Substitutions in a nanobody directed at an actinomycete SRPBCC protein

The target was an SRPBCC family protein from Actinomycetes, possibly a single domain of it, with this sequence: MCFPRTDNPVVTGNAGPTHHDHEENPVTEIRSHIVIDTPADTVWKLIGDVPNIAHWMPSMIESRGDADQRTVTLADGATLIEKIVTNDAARRRLQYAVVGGDLPVTTHLGTVDVLPIAEDRSIVVYSTELEPADLADAFDSAISAGLAHLKSLLER

The binder was a 117-residue nanobody (VHH), which started as: EVQLVESGGGLVQPGGSLRLSCVGSGRNYDLNPVGWYRQAPGQEPEFLARIFALGRTRYADSVKGRFTISRDLAKSTVYLQMDYLKPEDTAVYYCNAIRVFSTNDAWGQGTQVTVSS

Folding the sequences together gives this model.
Amino acid sequence: MCFPRTDNPVVTGNAGPTHHDHEENPVTEIRSHIVIDTPADTVWKLIGDVPNIAHWMPSMIESRGDADQRTVTLADGATLIEKIVTNDAARRRLQYAVVGGDLPVTTHLGTVDVLPIAEDRSIVVYSTELEPADLADAFDSAISAGLAHLKSLLER
Amino acid sequence: EVQLVESGGGLVQPGGSLRLSCVGSGRNYDLNPVGWYRQAPGQEPEFLARIFALGRTRYADSVKGRFTISRDLAKSTVYLQMDYLKPEDTAVYYCNAIRVFSTNDAWGQGTQVTVSS
């Protein structure tokens, strides 16, 4: 008998409150990168379009919000509330933190940098700092899949 | 690796109640959402309810108001309280745990619920 893998389409995750801790707990850092044969400004047009992250992140089935905060929905119905920490269009850097929802993080900061390496080529670096470290493999898989999907969209 | 064991199924009369249990173990169990599904013979599996790691719940419209999911982290157990049971609720009931950001699920073996006069 075949069981469903989930009641929702693929791409799922969970949200939880973000605990900002400036006194010190160690965080786990993960980082992925990808080369995209696309000008950096074109890549940034997607990355910098904060409320529409679901357009390129396969783990998200819906997203909405504004330049300062977004709510994303994952395939299992979980929500994340993400506050924008940095949106630097001149340097093409976006940073955001999970501050609410269903994901059991205590600390989280995501960073996406878009770096031109040629007129029609960019490198995108996507890193995440998080606690608890137990979630690192899940985040690592999600950001790697997101970068691969972004490349596929832009190089069509 | 998460492992799940369901229990509490059985025979119950229409209008009766039953509480299912899903005992979980393994690495990161407490971080995963846990859901309940059911499957009757010849039917597609049906989502019933999910409880997320921080306690928010979600229900299928077909069971909202009759079924209640809850979680006891100290006992590593998720419950499905089923009230006002109908013959149409007859099925094998499964719990699952969903890894964050993934479609990879752990499933229990299932427990039979039969609602019959």
């Amino acid at each position: 008998m075949c069981f469903p893998r989930t009641d929702n389409p693929v791409v799922t995750g969970n949200a939880g409150p973000t605990h900002h801790d400036h006194e010190e707990n160690p965080v786990t850092e993960i980082r992925s990168h990808i080369v995209i044969d696309t000008p950096a400004d074109t890549v940034w047009k997607l990355i910098g379009d904060v409320p529409n992250i679901a357009h390129w992140m396969p783990s998200m089935i819906e997203s909405r919000g504004d330049a300062d905060q977004r709510t994303v929905t994952l395939a299992d119905g979980a929500t994340l509330i993400e506050k924008i920490v940095t949106n630097d269009a001149a340097r093409r850097r976006l940073q955001y933190a999970v501050v609410g929802g269903d994901l059991p993080v205590t600390t989280h900061l995501g960073t996406v940098d878009v770096l031109p390496i040629a007129e029609d080529r960019s490198i995108v670096v996507y890193s995440t700092e998080l606690e608890p470290a137990d979630l690192a493999d899940a985040f690592d898989s999600a950001i790697s899949a997101g970068l691969a999907h972004l490349k596929s969209l832009l190089e069509r | 690796e998460v492992q799940l064991v369901e229990s509490g199924g059985g025979l119950v009369q229409p209008g009766g109640s039953l509480r299912l249990s899903c005992v979980g173990s393994g690495r990161n169990y407490d971080l995963n959402p846990v859901g309940w599904y059911r499957q009757a013979p010849g039917q597609e599996p049906e989502f019933l309810a999910r409880i997320f790691a921080l306690g928010r719940t979600r229900y299928a419209d077909s069971v909202k108001g009759r079924f209640t999911i809850s979680r006891d982290l100290a006992k590593s157990t998720v419950y499905l309280q089923m009230d006002y049971l109908k013959p149409e609720d007859t099925a094998v009931y499964y719990c699952n745990a969903i890894r964050v950001f993934s479609t990879n699920d752990a499933w229990g073996q299932g427990t039979q619920v039969t609602v019959s006069s």

The site on the target combined helical residues (D134, L135, A138, F139, A142), strand residues (L74, G77 to L80) and loop residues (S59, A75, D76, G101 to P104, P132), mixing nonpolar side chains with three aspartates. Positions are numbered sequentially along each chain, without an antibody scheme. All structures and binding effects described here were predicted by computation, and none was measured.

Initially, the binder's CDR1 lay by target P104, D134 and L135, its CDR2 spanned D76 to A78, D102 and P104, and its CDR3 reached D76 and the nonpolar surface around A138. At each step, a script made substitutions in the baseline, the best design up to that point.

1. Substituting R to F at position 56 and S to Y at position 102 left the binder far behind in the prediction. Binder R56, in CDR2, had formed a salt bridge with target D102 and a hydrogen bond to the G77 backbone, neither of which a phenyl ring can supply. Binder S102, in CDR3, had no consistent partner. Losing the arginine was a plausible cause, but the variant could not be placed reliably.

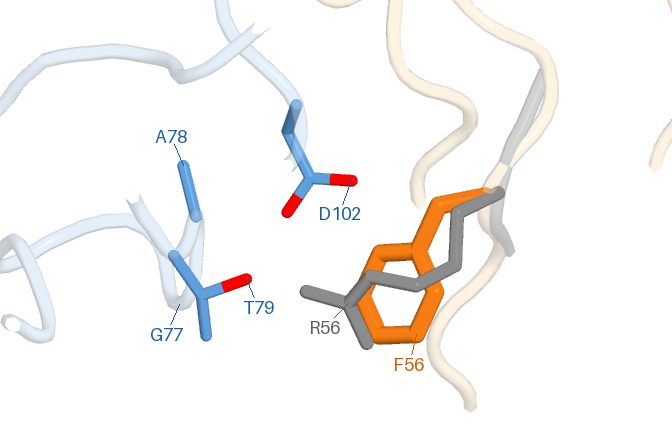
R to F at position 56, overlaid on the baseline pose near target G77, A78, T79 and D102, with the old side chain gray, the new one orange and target residues blue. The close-ups each come from a single predicted structure, whose polar contacts are dashed; some don't hold up in repeat predictions, and the text doesn't count them.

2. With F to N at position 52 and S to L at position 102, the modelled interaction became much weaker. The ring of binder F52, in CDR2, had rested against target D76, G77, A78 and D102. A small polar amide would probably cover less of that surface, although no dependable complex emerged to show this or to reveal the leucine's role.

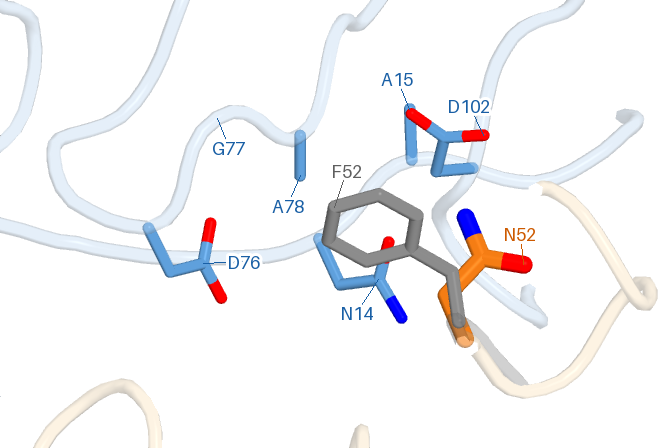
F to N at position 52, overlaid on the baseline pose near target D76, G77, A78 and D102.

3. The combination of F to I at position 52 and N to S at position 96 was predicted to be very harmful. Binder N96, in CDR3, had made no lasting contact, and the variant's placement was uncertain. Isoleucine retained the nonpolar character of F52, hinting that the ring's flat shape also mattered, though a structural effect at position 96 remained possible.

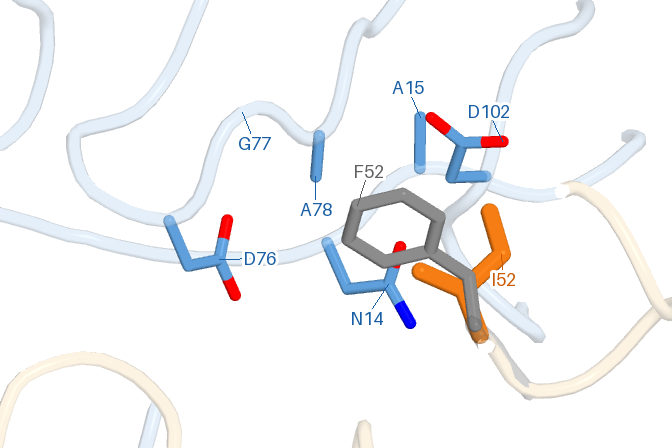
F to I at position 52, overlaid on the baseline pose beside target D76, G77, A78 and D102.

4. Two CDR1 substitutions, D to R at position 30 and L to Y at position 31, came out ahead in the prediction and entered the baseline. Binder Y31 kept leucine's contacts with target P104, D134 and L135, reached P132 and added a hydrogen bond to D134. The pose shifted, and binder V100 left target L135. R30 showed no regular contact here, but replacing an acid may have suited this acidic site, so either substitution could have contributed.

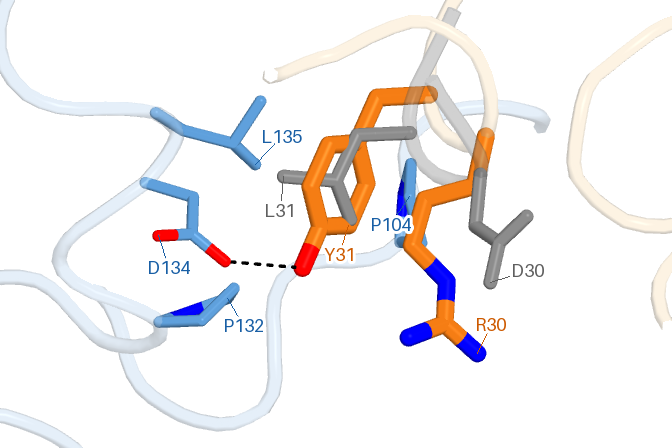
L to Y at position 31 and D to R at position 30, with target P104, P132, D134 and L135.

5. The design carrying F to Y at position 52 and I to L at position 98 was inferior by the score. Binder Y52 preserved the ring contacts and gained a hydrogen bond to the target's D76 backbone, while L98, in CDR3, lay against D76 as isoleucine had. Elsewhere, binder Y31 lost its hydrogen bond to target D134, which may have offset the gain. Neither substitution was retained.

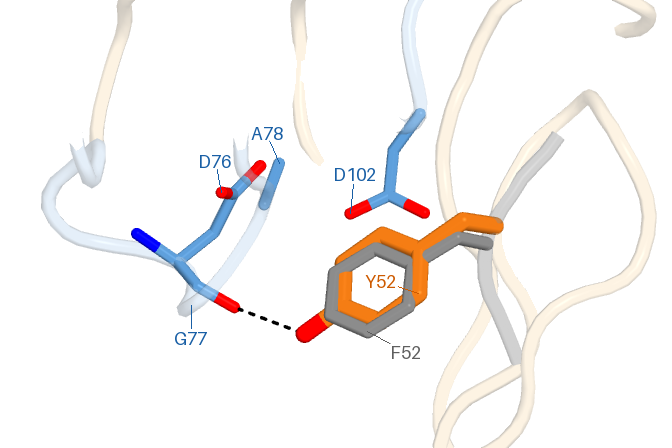
F to Y at position 52, with target D76, G77, A78 and D102.

6. When F to Y at position 52 was paired with R to E at position 99, the modelled interaction grew stronger, and both were carried forward. Binder Y52 again added its hydrogen bond to the target's D76 backbone. Binder P33 came against D76, while R50 lost its bond to that backbone. Neither residue at CDR3 position 99 engaged the target consistently, so the contacts did not explain its role. The contrast with step 5 suggested that L98 had been a liability, that E99 helped indirectly, or both.

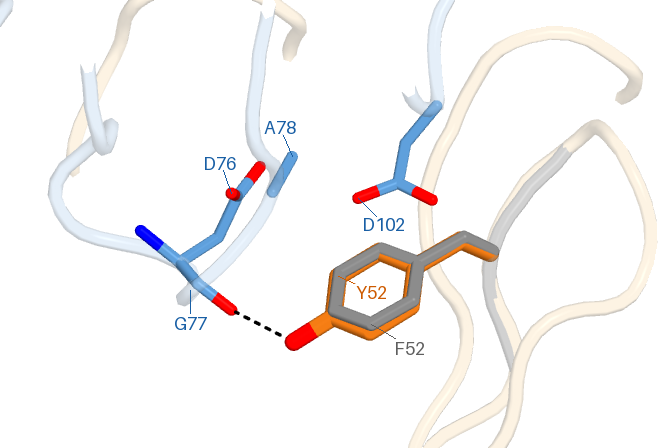
F to Y at position 52, shown against target D76, G77, A78 and D102.

7. Substituting I to L at position 98 and V to P at position 100 proved far inferior by the score. Binder L98 still met target D76. However, V100 had nestled against target L103 and A138, whereas proline only grazed D76 and A138. Together, the substitutions may have reshaped CDR3 and drawn it off the nonpolar surface.

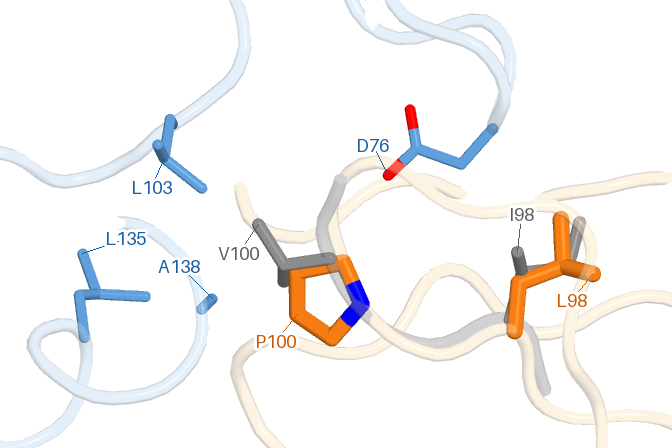
V to P at position 100 and I to L at position 98, with target D76, L103, L135 and A138.

8. The prediction put Y to P at position 52 with F to I at position 101 far behind the baseline. Binder F101, in CDR3, had by then been contacting target S59, L74, L80, L103, A138, F139 and A142, a largely hydrophobic pocket suited to a phenyl ring. Isoleucine offered less bulk, and proline lacked both the aromatic face and the hydroxyl of Y52. Either loss could explain why no convincing arrangement was found.

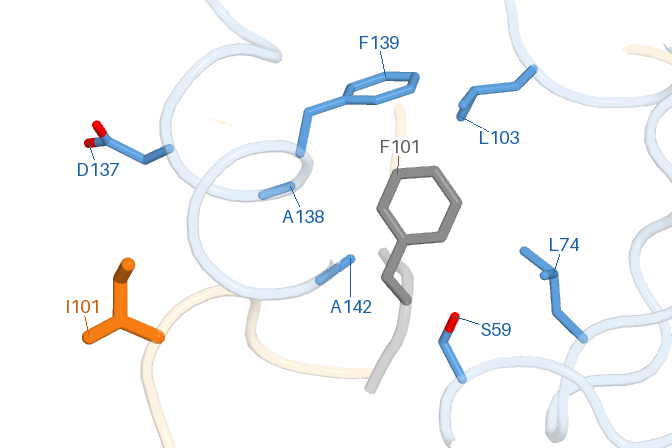
F to I at position 101, overlaid on the baseline pose among target S59, L74, L103, A138, F139 and A142.

9. Introducing R to Y at both positions 56 and 58 greatly weakened the modelled interaction, leaving the binder's position unresolved. Binder R58, initially hydrogen-bonded to the target's D76 backbone, only brushed that residue in this baseline, whereas R56 still paired with target D102. As in step 1, removing that salt bridge was the likelier cause, although two positive charges were lost together.

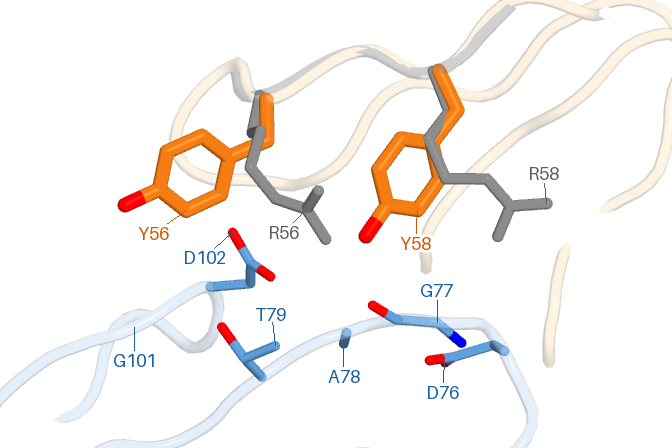
R to Y at positions 56 and 58, overlaid on the baseline pose near target D76, G77, A78 and D102.

10. Together, V to P at position 100 and T to G at position 103 were predicted to be harmless but offered no clear gain, so the baseline stood. Binder P100 kept contact with target L103 but not A138. Glycine gave up threonine's marginal contact with target A75, and binder P33 left target D76. Proline was therefore tolerable in this context, perhaps because glycine loosened CDR3, or because the trouble in step 7 involved L98.

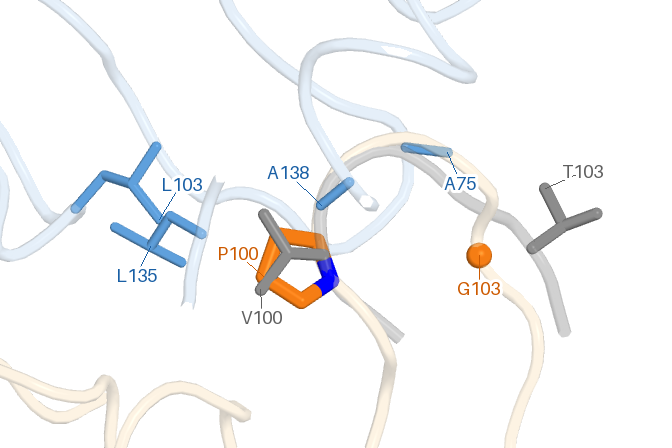
V to P at position 100 and T to G at position 103, with target A75, L103, L135 and A138.

11. The variant with Y to V at position 31 and A to G at position 53 came out behind in the prediction. Binder V31 still touched target P104, D134 and L135 but lacked the P132 contact and the D134 hydrogen bond. Glycine only skimmed D102 and P104, where alanine had sat against P104. The pose moved: binder V100 exchanged target L103 and A138 for L135, and P33 lost D76. The smaller side chains probably supported the binder less well around P104.

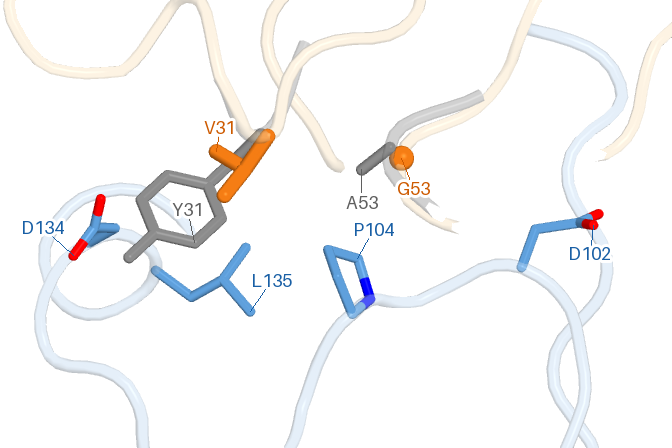
Y to V at position 31 and A to G at position 53, with the old binder overlaid on the new pose near target D102, P104, D134 and L135.

12. Substituting Y to R at position 31 and Y to D at position 52 was predicted to be severely harmful. No trustworthy pose remained from which to read new contacts. Both of the binder's interface tyrosines were gone, and an aspartate at position 52 would be expected to face repulsion from target D76 and D102.

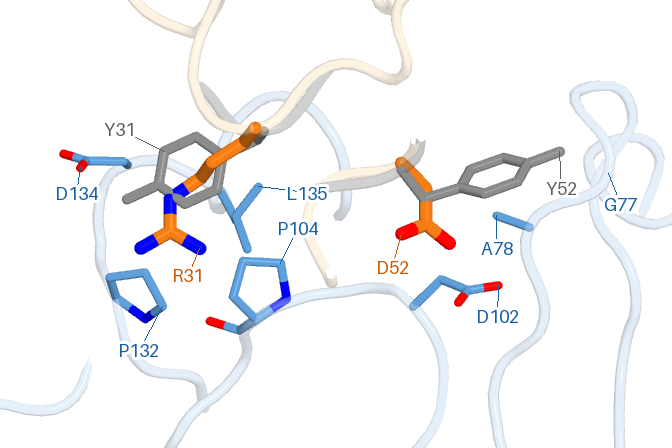
Y to R at position 31 and Y to D at position 52, overlaid on the baseline pose near target G77, A78, D102, P104 and D134.

13. With Y to Q at position 31 and Y to R at position 52, the design was greatly inferior by the score, and its docking was uncertain. Arginine might have complemented target D76 and D102, and glutamine could in principle bond to D134. The result suggested that flexible polar side chains could not replace the packing of the two rings, without showing which mattered more.

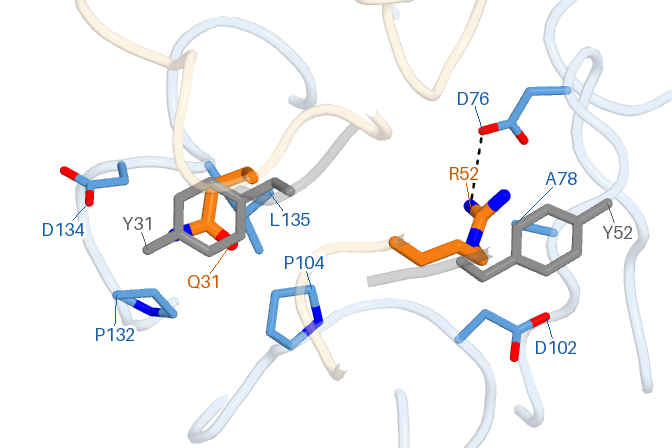
Y to R at position 52 and Y to Q at position 31, with target D76, A78, D102, P104, P132 and D134.

14. The modelled interaction weakened with Y to L at position 31 and V to E at position 100. Restoring leucine removed the contact with target P132 and the hydrogen bond to D134. Binder E100 lay against target L74 and L103, bringing its negative charge near D76. Binder R50 gained contact with D76 and R58 bonded to its backbone, but P33 lost D76 and F101 lost L80. Both the missing tyrosine and charge repulsion may have contributed.

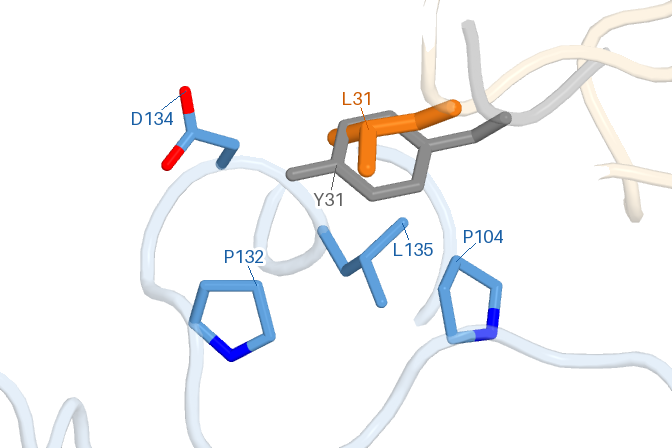
Y to L at position 31, with target P104, P132, D134 and L135.

15. Combining N to V at position 28 with F to Q at position 101 put the binder far behind in the prediction, with no well-defined complex. Valine lacked the amide of binder N28, in CDR1, which had hydrogen-bonded to the target's D134 backbone. Glutamine offered a polar group to the hydrophobic pocket that F101 had filled, probably the larger cost.

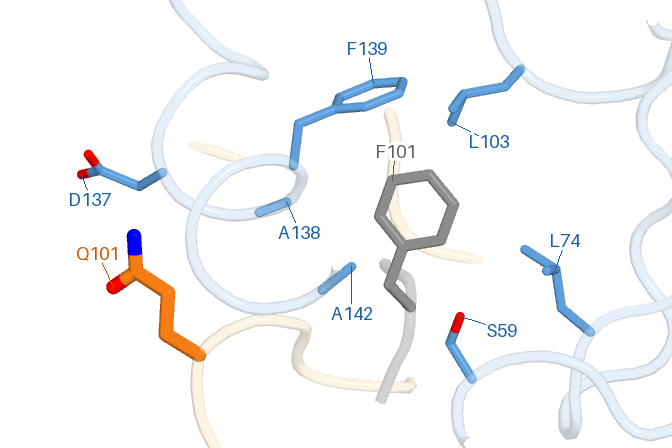
F to Q at position 101, overlaid on the baseline pose near target L74, L103, A138, F139 and A142.

16. The pairing of Y to R at position 31 and F to V at position 101 made the modelled interaction far weaker. The variant's contacts could not be assigned with confidence. Valine was presumably too small for the pocket, while arginine, despite the nearby target D134, may have fitted poorly against P104, P132 and L135.

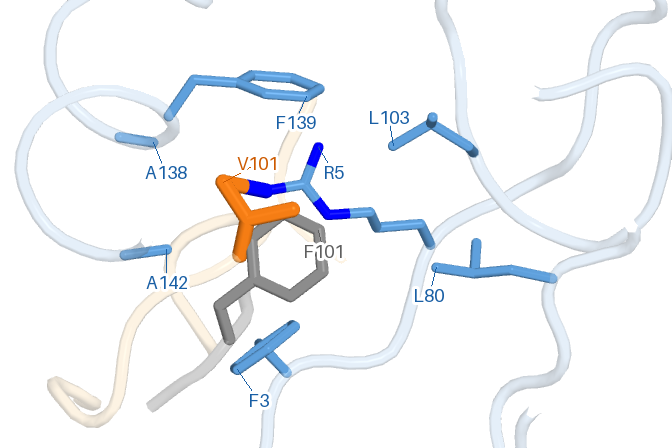
F to V at position 101, with target L80, L103, A138, F139 and A142.

The best design overall came from step 6, and its modelled interaction was far stronger than the starting design's. It carried D to R at position 30, L to Y at position 31, F to Y at position 52 and R to E at position 99. Its interface was confidently predicted and included a salt bridge from binder R30 to target D134 that had not been evident in step 4. Its sequence was: EVQLVESGGGLVQPGGSLRLSCVGSGRNYRYNPVGWYRQAPGQEPEFLARIYALGRTRYADSVKGRFTISRDLAKSTVYLQMDYLKPEDTAVYYCNAIEVFSTNDAWGQGTQVTVSS

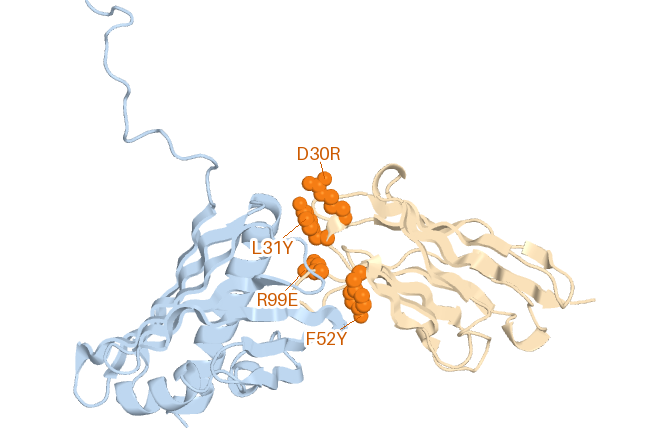
The whole final complex, with the target pale blue, the binder pale orange and side chains that differ from the start as orange spheres.

Overall, the predictions favored three aromatic anchors on the binder. F101 filled the hydrophobic pocket around target L74, L80, L103, A138, F139 and A142. Y52 covered D76 to A78 and D102, and Y31 lay against P104, P132 and L135, with the tyrosines hydrogen-bonding to the D76 backbone and to D134, respectively. Around them, the favored design placed R56 by target D102, R30 and N28 by D134, I98 by D76, and compact nonpolar residues at position 53, against P104, and position 100, against L103 and A138.

The predictions argued against nonaromatic residues at the anchors, loss of R56, acidic side chains at positions 52 or 100 and, more tentatively, leucine at position 98. Because every step made two substitutions, these preferences remained inferences about individual positions, and actual binding was untested.